Replacements in an antibody Fv against a Tnp1/En/Spm-like transposase domain

The target is a transposase Tnp1/En/Spm-like domain-containing protein from Mesangiospermae, possibly a single domain of it: MLISINLYLTMSFIFYFRSIKNSKKKCNLLDISGSGKIVAEGHWSSSDPNQLVHFVPLGPNAMRVWVDMPSIPDALLWRPTSELECIKDAVGTTIAWPSKKVVVL

The starting Fv, with its heavy chain (HC) and light chain (LC) each numbered sequentially: VH: EVQLVESGGGLVRPGRSLRLSCTVSGFTFSKSAMSWVRQAPGKGLEWISFISNKSLGYTKEYAASVKGRFTISRDDSKNIAYLQMNSLKTEDTAVYYCTRLTDTPRPGLSADENNVWGQGTTVTVSS VL: DIQMTQSPSSLSASVGDRVTITCRTSQDINDNLAWYQQKPGKAPKLLIFDADILLTGVPSRFSGSGSGTVFTLTISSLQPEDFAAYYCQQRRRLRYTFGQGTRLEIK

Co-folded model of the target and the binder:
């Protein structure tokens, strides 16, 4: 709890300034399993299929999303990398997420 | 401590070959993608090659200026990336850097860990 | 490949000046632009990623802006340690081309 809260607050502070610049792009990420649960809060930055995300093109029907706050830290990523397997690993960086599972606020 | 150390540079005549090595320590090499970037004397930076990690299938890319002559490779068991340079030309004269470029900054890593370069090795190609 | 053109190629400035370096791209790269600083005899150092994100440890006097095909790097109050070469790099496509560089010299 305390270590996670401190890491969370530090990451929230860093991305607070970026979020001010991208306030109209805030979004929630829904679980890819179809449960309807929110796994993270973030902000989207691109829907261009040619956008690279961790050296791989985004592809169709996907969005590049900065993960700002975890809601379900152990939820698996739709498109993992060698370094990112679940939501908690992705806090403070970008991931690809299915467009249908991104809820723009 | 994160380190990338290039070696293998030297003076060679045109048409000859050299193999550069980039020895890596201080991070999990097998999970990282690697690039080579060169800088001719008094000139700017030129990206020349890229190799992904095992999970991405060790895919490779080359700048048009070196494609067909240079081959990037890696040995994950030794933490070494390589650049095999064949059919060297005088315009290949440069300092050669290996680098691990991150796609996105990560909280909790230092600036040096997010953007790691070696100090370079000099290749001089002249007759 | 995506061509990257920086302007100016060189400039002289005094400590305390505000300087701006421009990078133009031959194709729309959205915000996929990085800025590097290189001091003589040293490897390049990444300053800014995704056009406007400063890396940890980069002084706040550095800022980036732009999207699409035109980008700027600004140093709001030049310090002696800022005299260096500056390069832009596109990261939209894996063939990561650099601009030709801008040499910033002390006046």
């Amino acid at each position: 709890m305390l270590i996670s809260i401190n890491l969370y607050l530090t990451m929230s502070f860093i991305f607070y300034f970026r979020s001010i610049k991208n306030s109209k792009k805030k979004c929630n990420l829904l679980d890819i399993s179809g449960s309807g649960k929110i796994v993270a809060e973030g902000h989207w930055s691109s829907s261009d299929p040619n956008q690279l995300v961790h050296f791989v093109p985004l592809g169709p029907n996907a969005m590049r999303v900065w993960v700002d706050m975890p809601s379900i830290p152990d939820a698996l990523l739709w498109r993992p990398t060698s370094e990112l397997e679940c939501i908690k690993d992705a806090v403070g960086t970008t991931i690809a997420w299915p467009s249908k599972k991104v809820v723009v606020l | 401590e994160v380190q990338l150390v290039e070696s293998g540079g030297g003076l060679v005549r045109p048409g000859r070959s050299l193999r550069l090595s980039c020895t890596v320590s201080g991070f999990t090499f097998s999970k990282s993608a690697m690039s080579w970037v060169r800088q001719a004397p008094g000139k700017g930076l030129e990206w020349i090659s890229f190799i992904s990690n095992k999970s991405l299938g060790y895919t490779k890319e080359y700048a048009a200026s070196v494609k067909g002559r240079f081959t990037i490779s890696r040995d994950d068991s030794k933490n070494i990336a390589y650049l095999q340079m064949n059919s060297l030309k005088t315009e290949d004269t440069a300092v050669y850097y290996c680098t691990r470029l991150t796609d996105t900054p990560r909280p909790g890593l230092s600036a040096d860990e997010n953007n790691v370069w070696g100090q370079g090795t000099t290749v001089t190609v002249s007759s | 490949d995506i061509q990257m053109t920086q302007s100016p190629s060189s400039l002289s400035a005094s400590v305390g000046d505000r300087v701006t370096i421009t990078c133009r791209t031959s194709q729309d790269i959205n915000d996929n632009l990085a800025w590097y600083q290189q001091k003589p005899g040293k490897a390049p150092k990444l300053l800014i990623f995704d056009a406007d994100i400063l890396l940890t440890g980069v002084p706040s006097r550095f800022s980036g802006s732009g999207s699409g095909t035109v980008f700027t790097l600004t140093i709001s109050s030049l310090q002696p340690e800022d005299f260096a070469a500056y390069y832009c790099q596109q990261r939209r496509r894996l063939r990561y081309t650099f601009g030709q560089g801008t040499r910033l010299e002390i006046k």

All structures and outcomes here come from computation, and none has been measured in an experiment.

The first mutant is LC L94->M in CDR-L3, where the leucine rests against target L52. Predicted binding is essentially unchanged, and the leucine stays. Methionine only grazes L52, so close packing there may matter little.

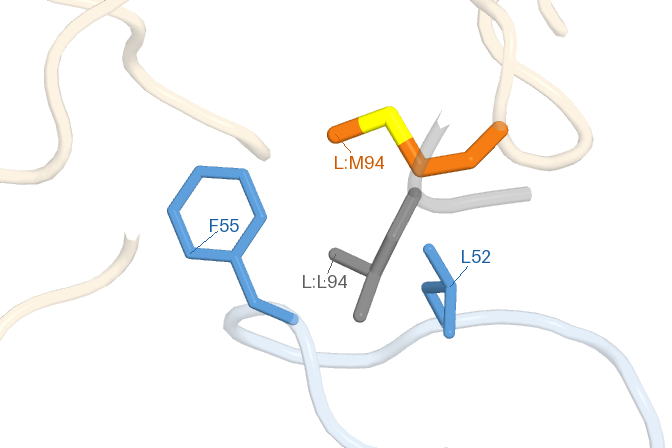
LC L94->M near target L52 and F55, with the old side chain gray, the new one orange and target residues blue. The close-ups each come from a single predicted structure, whose polar contacts are dashed; a bond that most other predictions lack is treated as absent in the text.

HC D103, in CDR-H3, hydrogen-bonds to the backbone of target H54 and lies against H54 and F55. With D103->Y, computed binding goes down. The complex cannot be modelled with confidence; a bulky ring probably fits poorly where a short carboxylate meets the target's main chain.

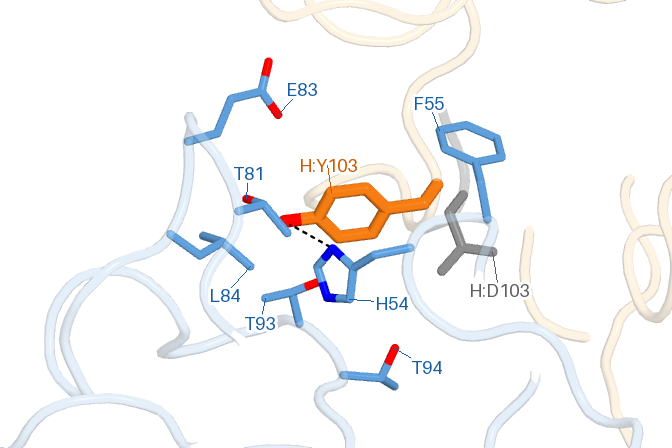
HC D103->Y with target H54, F55, L84 and T94.

HC F50->L replaces a CDR-H2 ring that sits against target F55. Predicted binding is reduced, and no reliable binding arrangement emerges. Leucine is still hydrophobic, but it may lack the broad, flat face that suits an aromatic partner.

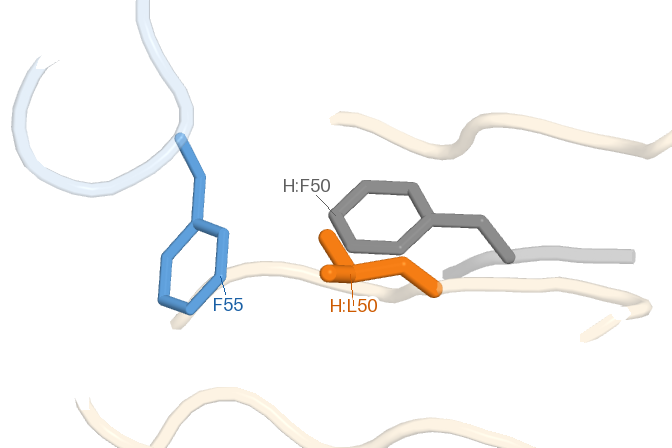
HC F50->L beside target F55.

Next comes HC R106->P in CDR-H3, where the arginine brushes target L84, D89, G92 and T93. Computed binding falls, and the placement of the Fv becomes uncertain. Proline removes a long hydrogen-bond donor and restricts the backbone, either of which could unsettle the loop.

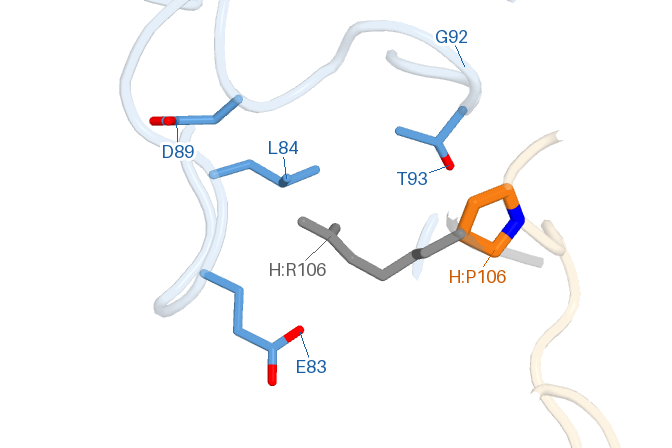
HC R106->P with target L84, D89, G92 and T93.

In CDR-H2, HC N53 hydrogen-bonds to S82 in a target loop. The replacement N53->H improves predicted binding and enters the parent sequence. Histidine makes a hydrogen bond to the same serine, so the contacts do not explain the gain.

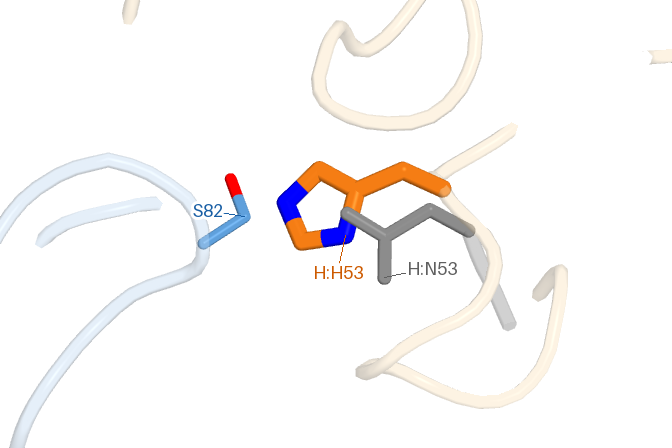
HC N53->H beside target S82.

HC D103->Y is now tried with HC H53 present, again replacing the aspartate that engages target H54 and F55. Computed binding goes down sharply. Once more there is no dependable model of the complex, which suggests that the difficulty lies with tyrosine at this position in either background.

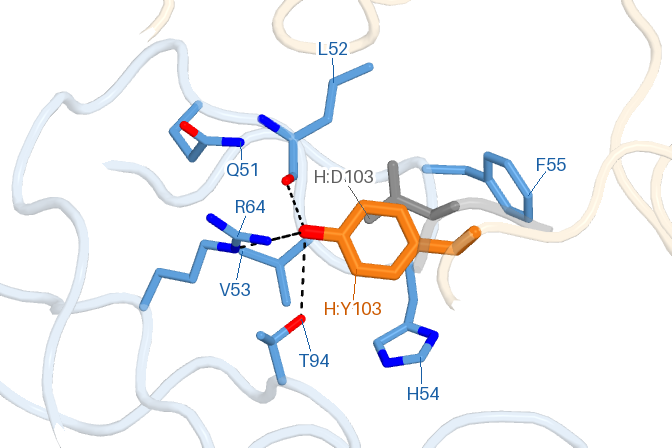
HC D103->Y with target V53, H54, F55 and R64.

HC P107->I changes a CDR-H3 proline that, in the parent sequence, leans on W66 in a target strand. Predicted binding is greatly improved, and the isoleucine is carried forward. It contacts target F13, Y16, W66 and G92 and forms a main-chain hydrogen bond with G92, while neighboring HC R106 shifts from target T93 to G92. The gain plausibly has two sources: a branched hydrophobic side chain covers more of the aromatic surface, and isoleucine has the backbone NH that proline lacks.

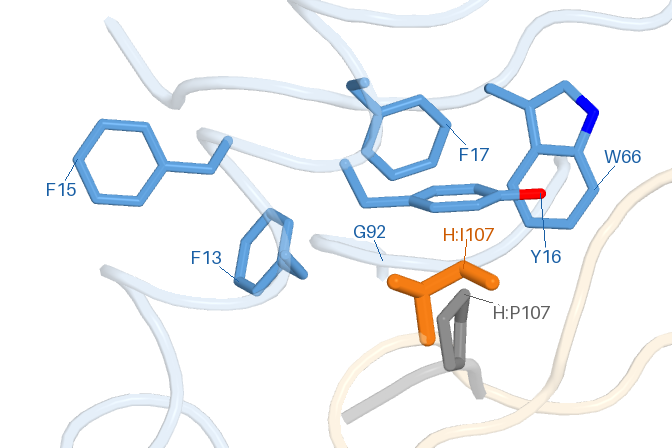
HC P107->I among target F13, Y16, W66 and G92.

The next mutant, HC D103->T, puts a small neutral residue in place of the aspartate at target H54 and F55. The result is a large drop in computed binding. Threonine keeps the backbone hydrogen bond and the F55 contact but no longer packs against H54. Nearby, HC T104 loses its hydrogen bond to target R64, and HC R106 and I107 lose some of their packing, although R106 reaches target M11. Taken with the tyrosine results, this suggests that aspartate's shape or charge helps seat the whole loop.

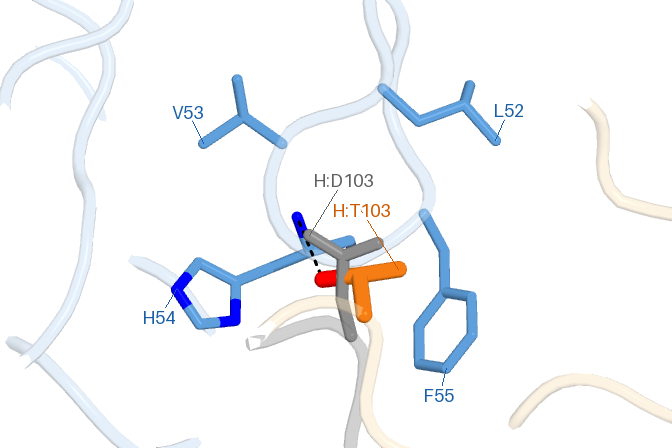
HC D103->T with target L52, V53, H54 and F55.

HC T102, also in CDR-H3, makes only glancing contact with target F55. On the replacement T102->N, predicted binding is reduced. Asparagine touches F55 just as lightly, leaving the cause unclear.

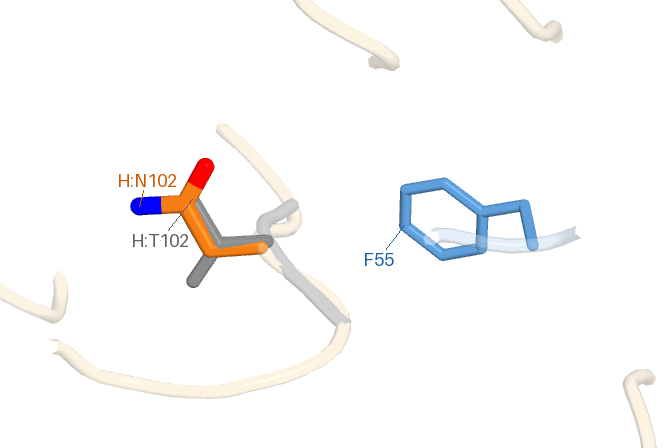
HC T102->N near target F55.

LC R92->A shortens a CDR-L3 arginine that forms a salt bridge with target D48 and lies along N50. Computed binding goes down steeply. Alanine makes a main-chain hydrogen bond with target L52, LC R93 takes over D48, and LC D31 and D52 pair with target R64 and K21. Meanwhile HC T104 loses its contacts with target R64 and W66, and HC K31 leaves E83. The new charge pairs apparently cannot replace an arginine that may help position the entire Fv.

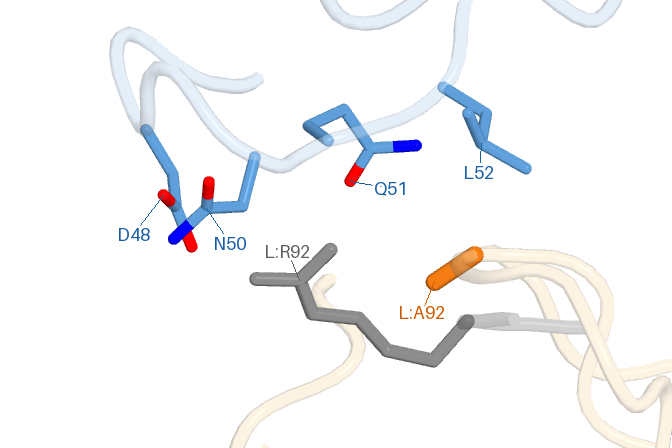
LC R92->A with target D48, N50, Q51 and L52.

In the parent sequence, the adjacent LC R93 has no lasting contact with the target. With R93->N, computed binding goes up, and the asparagine is kept. It just skims target L52; elsewhere HC H53 settles against target S82 and HC I107 leaves F13. Removing an unpaired positive charge beside LC R92 may help, though the contacts offer no clear explanation.

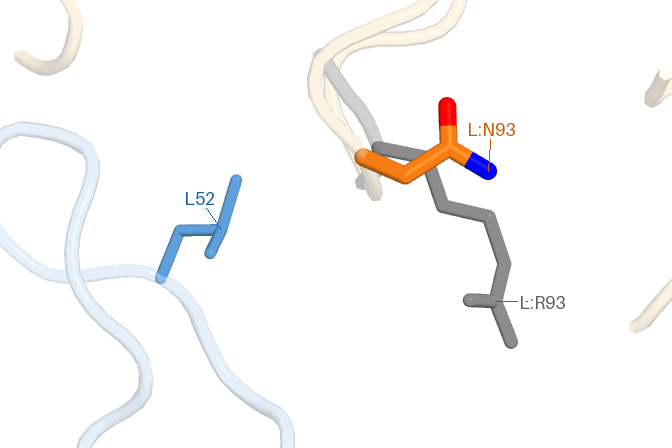
LC R93->N near target L52.

HC T102->M returns to the threonine at the fringe of target F55. Predicted binding holds about level, so threonine remains. Methionine comes no closer to the ring. Its tolerance, set against the asparagine result, hints that this position prefers some nonpolar character.

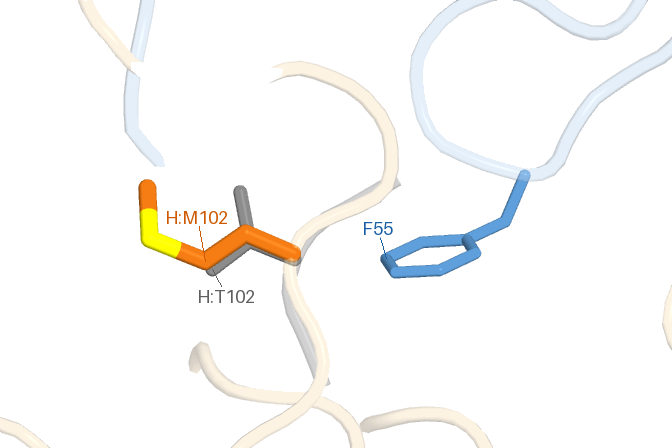
HC T102->M near target F55.

HC G108, in CDR-H3, lightly touches the target's helical residues L7, T10, M11 and I14. The replacement G108->H makes little difference to computed binding and is not retained. Histidine packs against M11, and HC T104 gains a backbone hydrogen bond to target T93, but HC R106 loses its hold on V91 and G92. These changes may cancel.

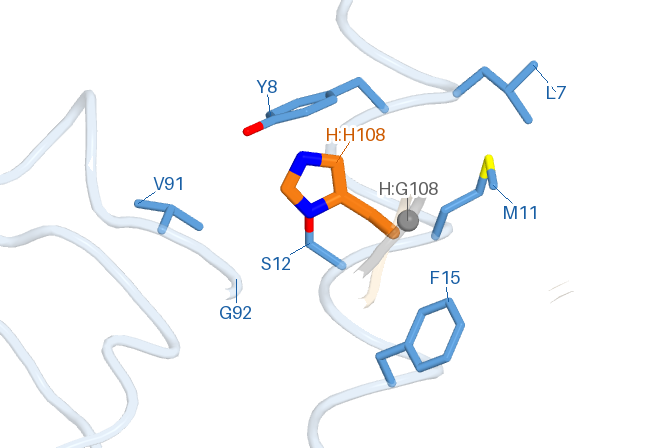
HC G108->H with target L7, M11, V91 and G92.

HC H53->G removes the side chain that hydrogen-bonds to target S82 and rests against it. Predicted binding is roughly unchanged, and the parent sequence keeps histidine. Glycine makes no persistent contact, so the S82 interaction seems dispensable here, and the earlier gain over asparagine probably does not rest on that bond.

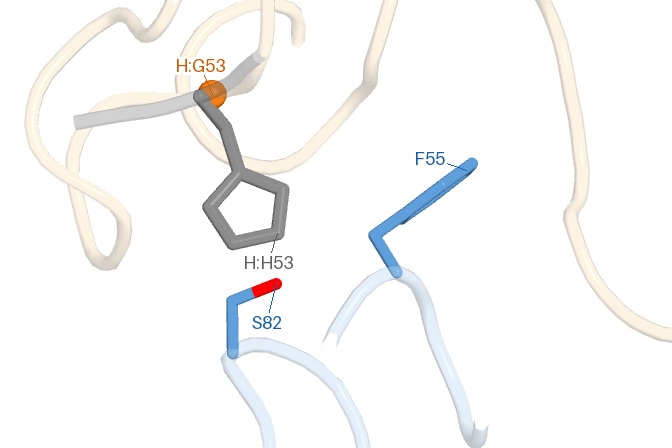
HC H53->G with target F55 and S82.

In HC G108->S, the glycine skimming the target's helical surface gains a small polar side chain. Computed binding hardly moves, and glycine stays. Serine finds no stable partner, while HC R106 trades target G92 for T93, apparently an even exchange.

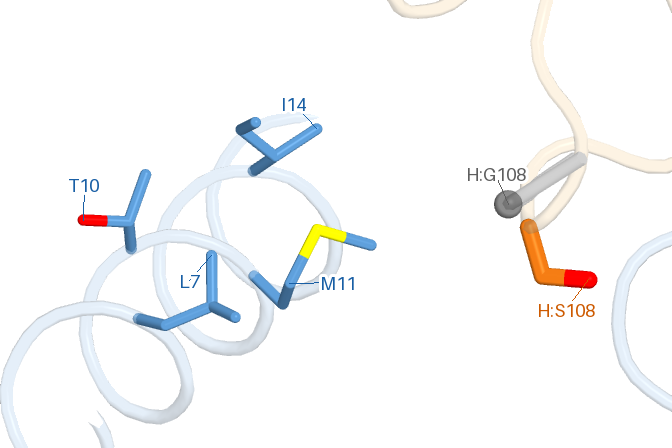
HC G108->S with target L7, T10, M11 and I14.

HC G108->D brings a negative charge to the same lightly contacted spot. Predicted binding is again about the same, and the parent sequence stands. Aspartate only brushes target M11, and HC R106 loses its packing on G92. The position seems loose enough to accept quite different side chains.

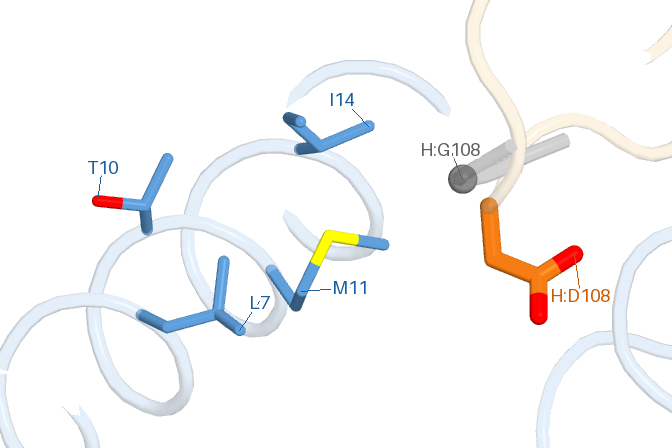
HC G108->D with target L7, T10, M11 and I14.

HC P105->Y replaces a CDR-H3 proline in faint contact with target W66, G92 and T93. Computed binding goes down. Tyrosine makes a backbone hydrogen bond to T93, and its neighbors pick up contacts with target H54, F55 and T93, but HC T104 loses its bond to R64 and HC H53 lets go of S82. Proline may hold the loop in a shape that serves the wider interface.

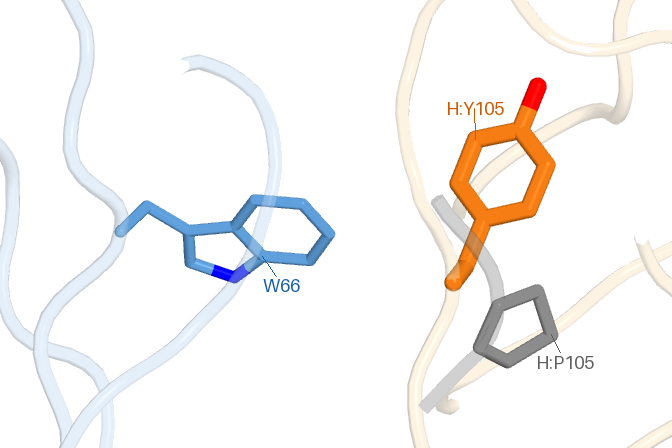
HC P105->Y beside target W66.

The best design overall carries HC N53->H, HC P107->I and LC R93->N. Its modelled interface is confident, and its predicted binding is greatly improved over the start.

Final sequence: VH: EVQLVESGGGLVRPGRSLRLSCTVSGFTFSKSAMSWVRQAPGKGLEWISFISHKSLGYTKEYAASVKGRFTISRDDSKNIAYLQMNSLKTEDTAVYYCTRLTDTPRIGLSADENNVWGQGTTVTVSS VL: DIQMTQSPSSLSASVGDRVTITCRTSQDINDNLAWYQQKPGKAPKLLIFDADILLTGVPSRFSGSGSGTVFTLTISSLQPEDFAAYYCQQRRNLRYTFGQGTRLEIK

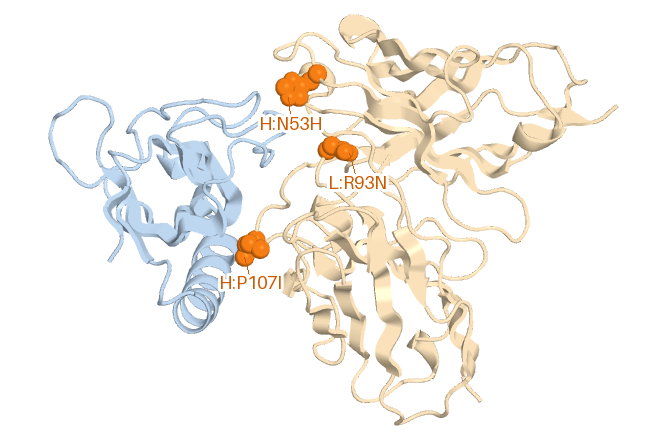
The final complex, with the target pale blue, the Fv pale orange and the side chains that differ from the start as orange spheres.

Against this target, the predictions favor a binder that covers two aromatic residues and complements the charges nearby. Target F55 is surrounded by hydrophobic side chains, among which the ring at HC 50 does better than leucine, and aspartate is preferred at HC 103 for the adjoining H54. Around target W66 and G92, the largest gain comes from isoleucine at HC 107, which offers hydrophobic bulk and a free backbone NH. Arginine is favored at LC 92, opposite target D48, and at HC 106, where it bonds to the backbone of D89 and V91. HC T104 and LC D50 engage target R64 in the final model, though neither is tested by replacement.

The predictions also favor asparagine over arginine at LC 93 and histidine over asparagine at HC 53, where glycine does about as well as histidine. HC 108 and LC 94 tolerate the replacements tried without benefit. They argue against tyrosine or threonine at HC 103, asparagine at HC 102, tyrosine at HC 105, proline at HC 106 and alanine at LC 92.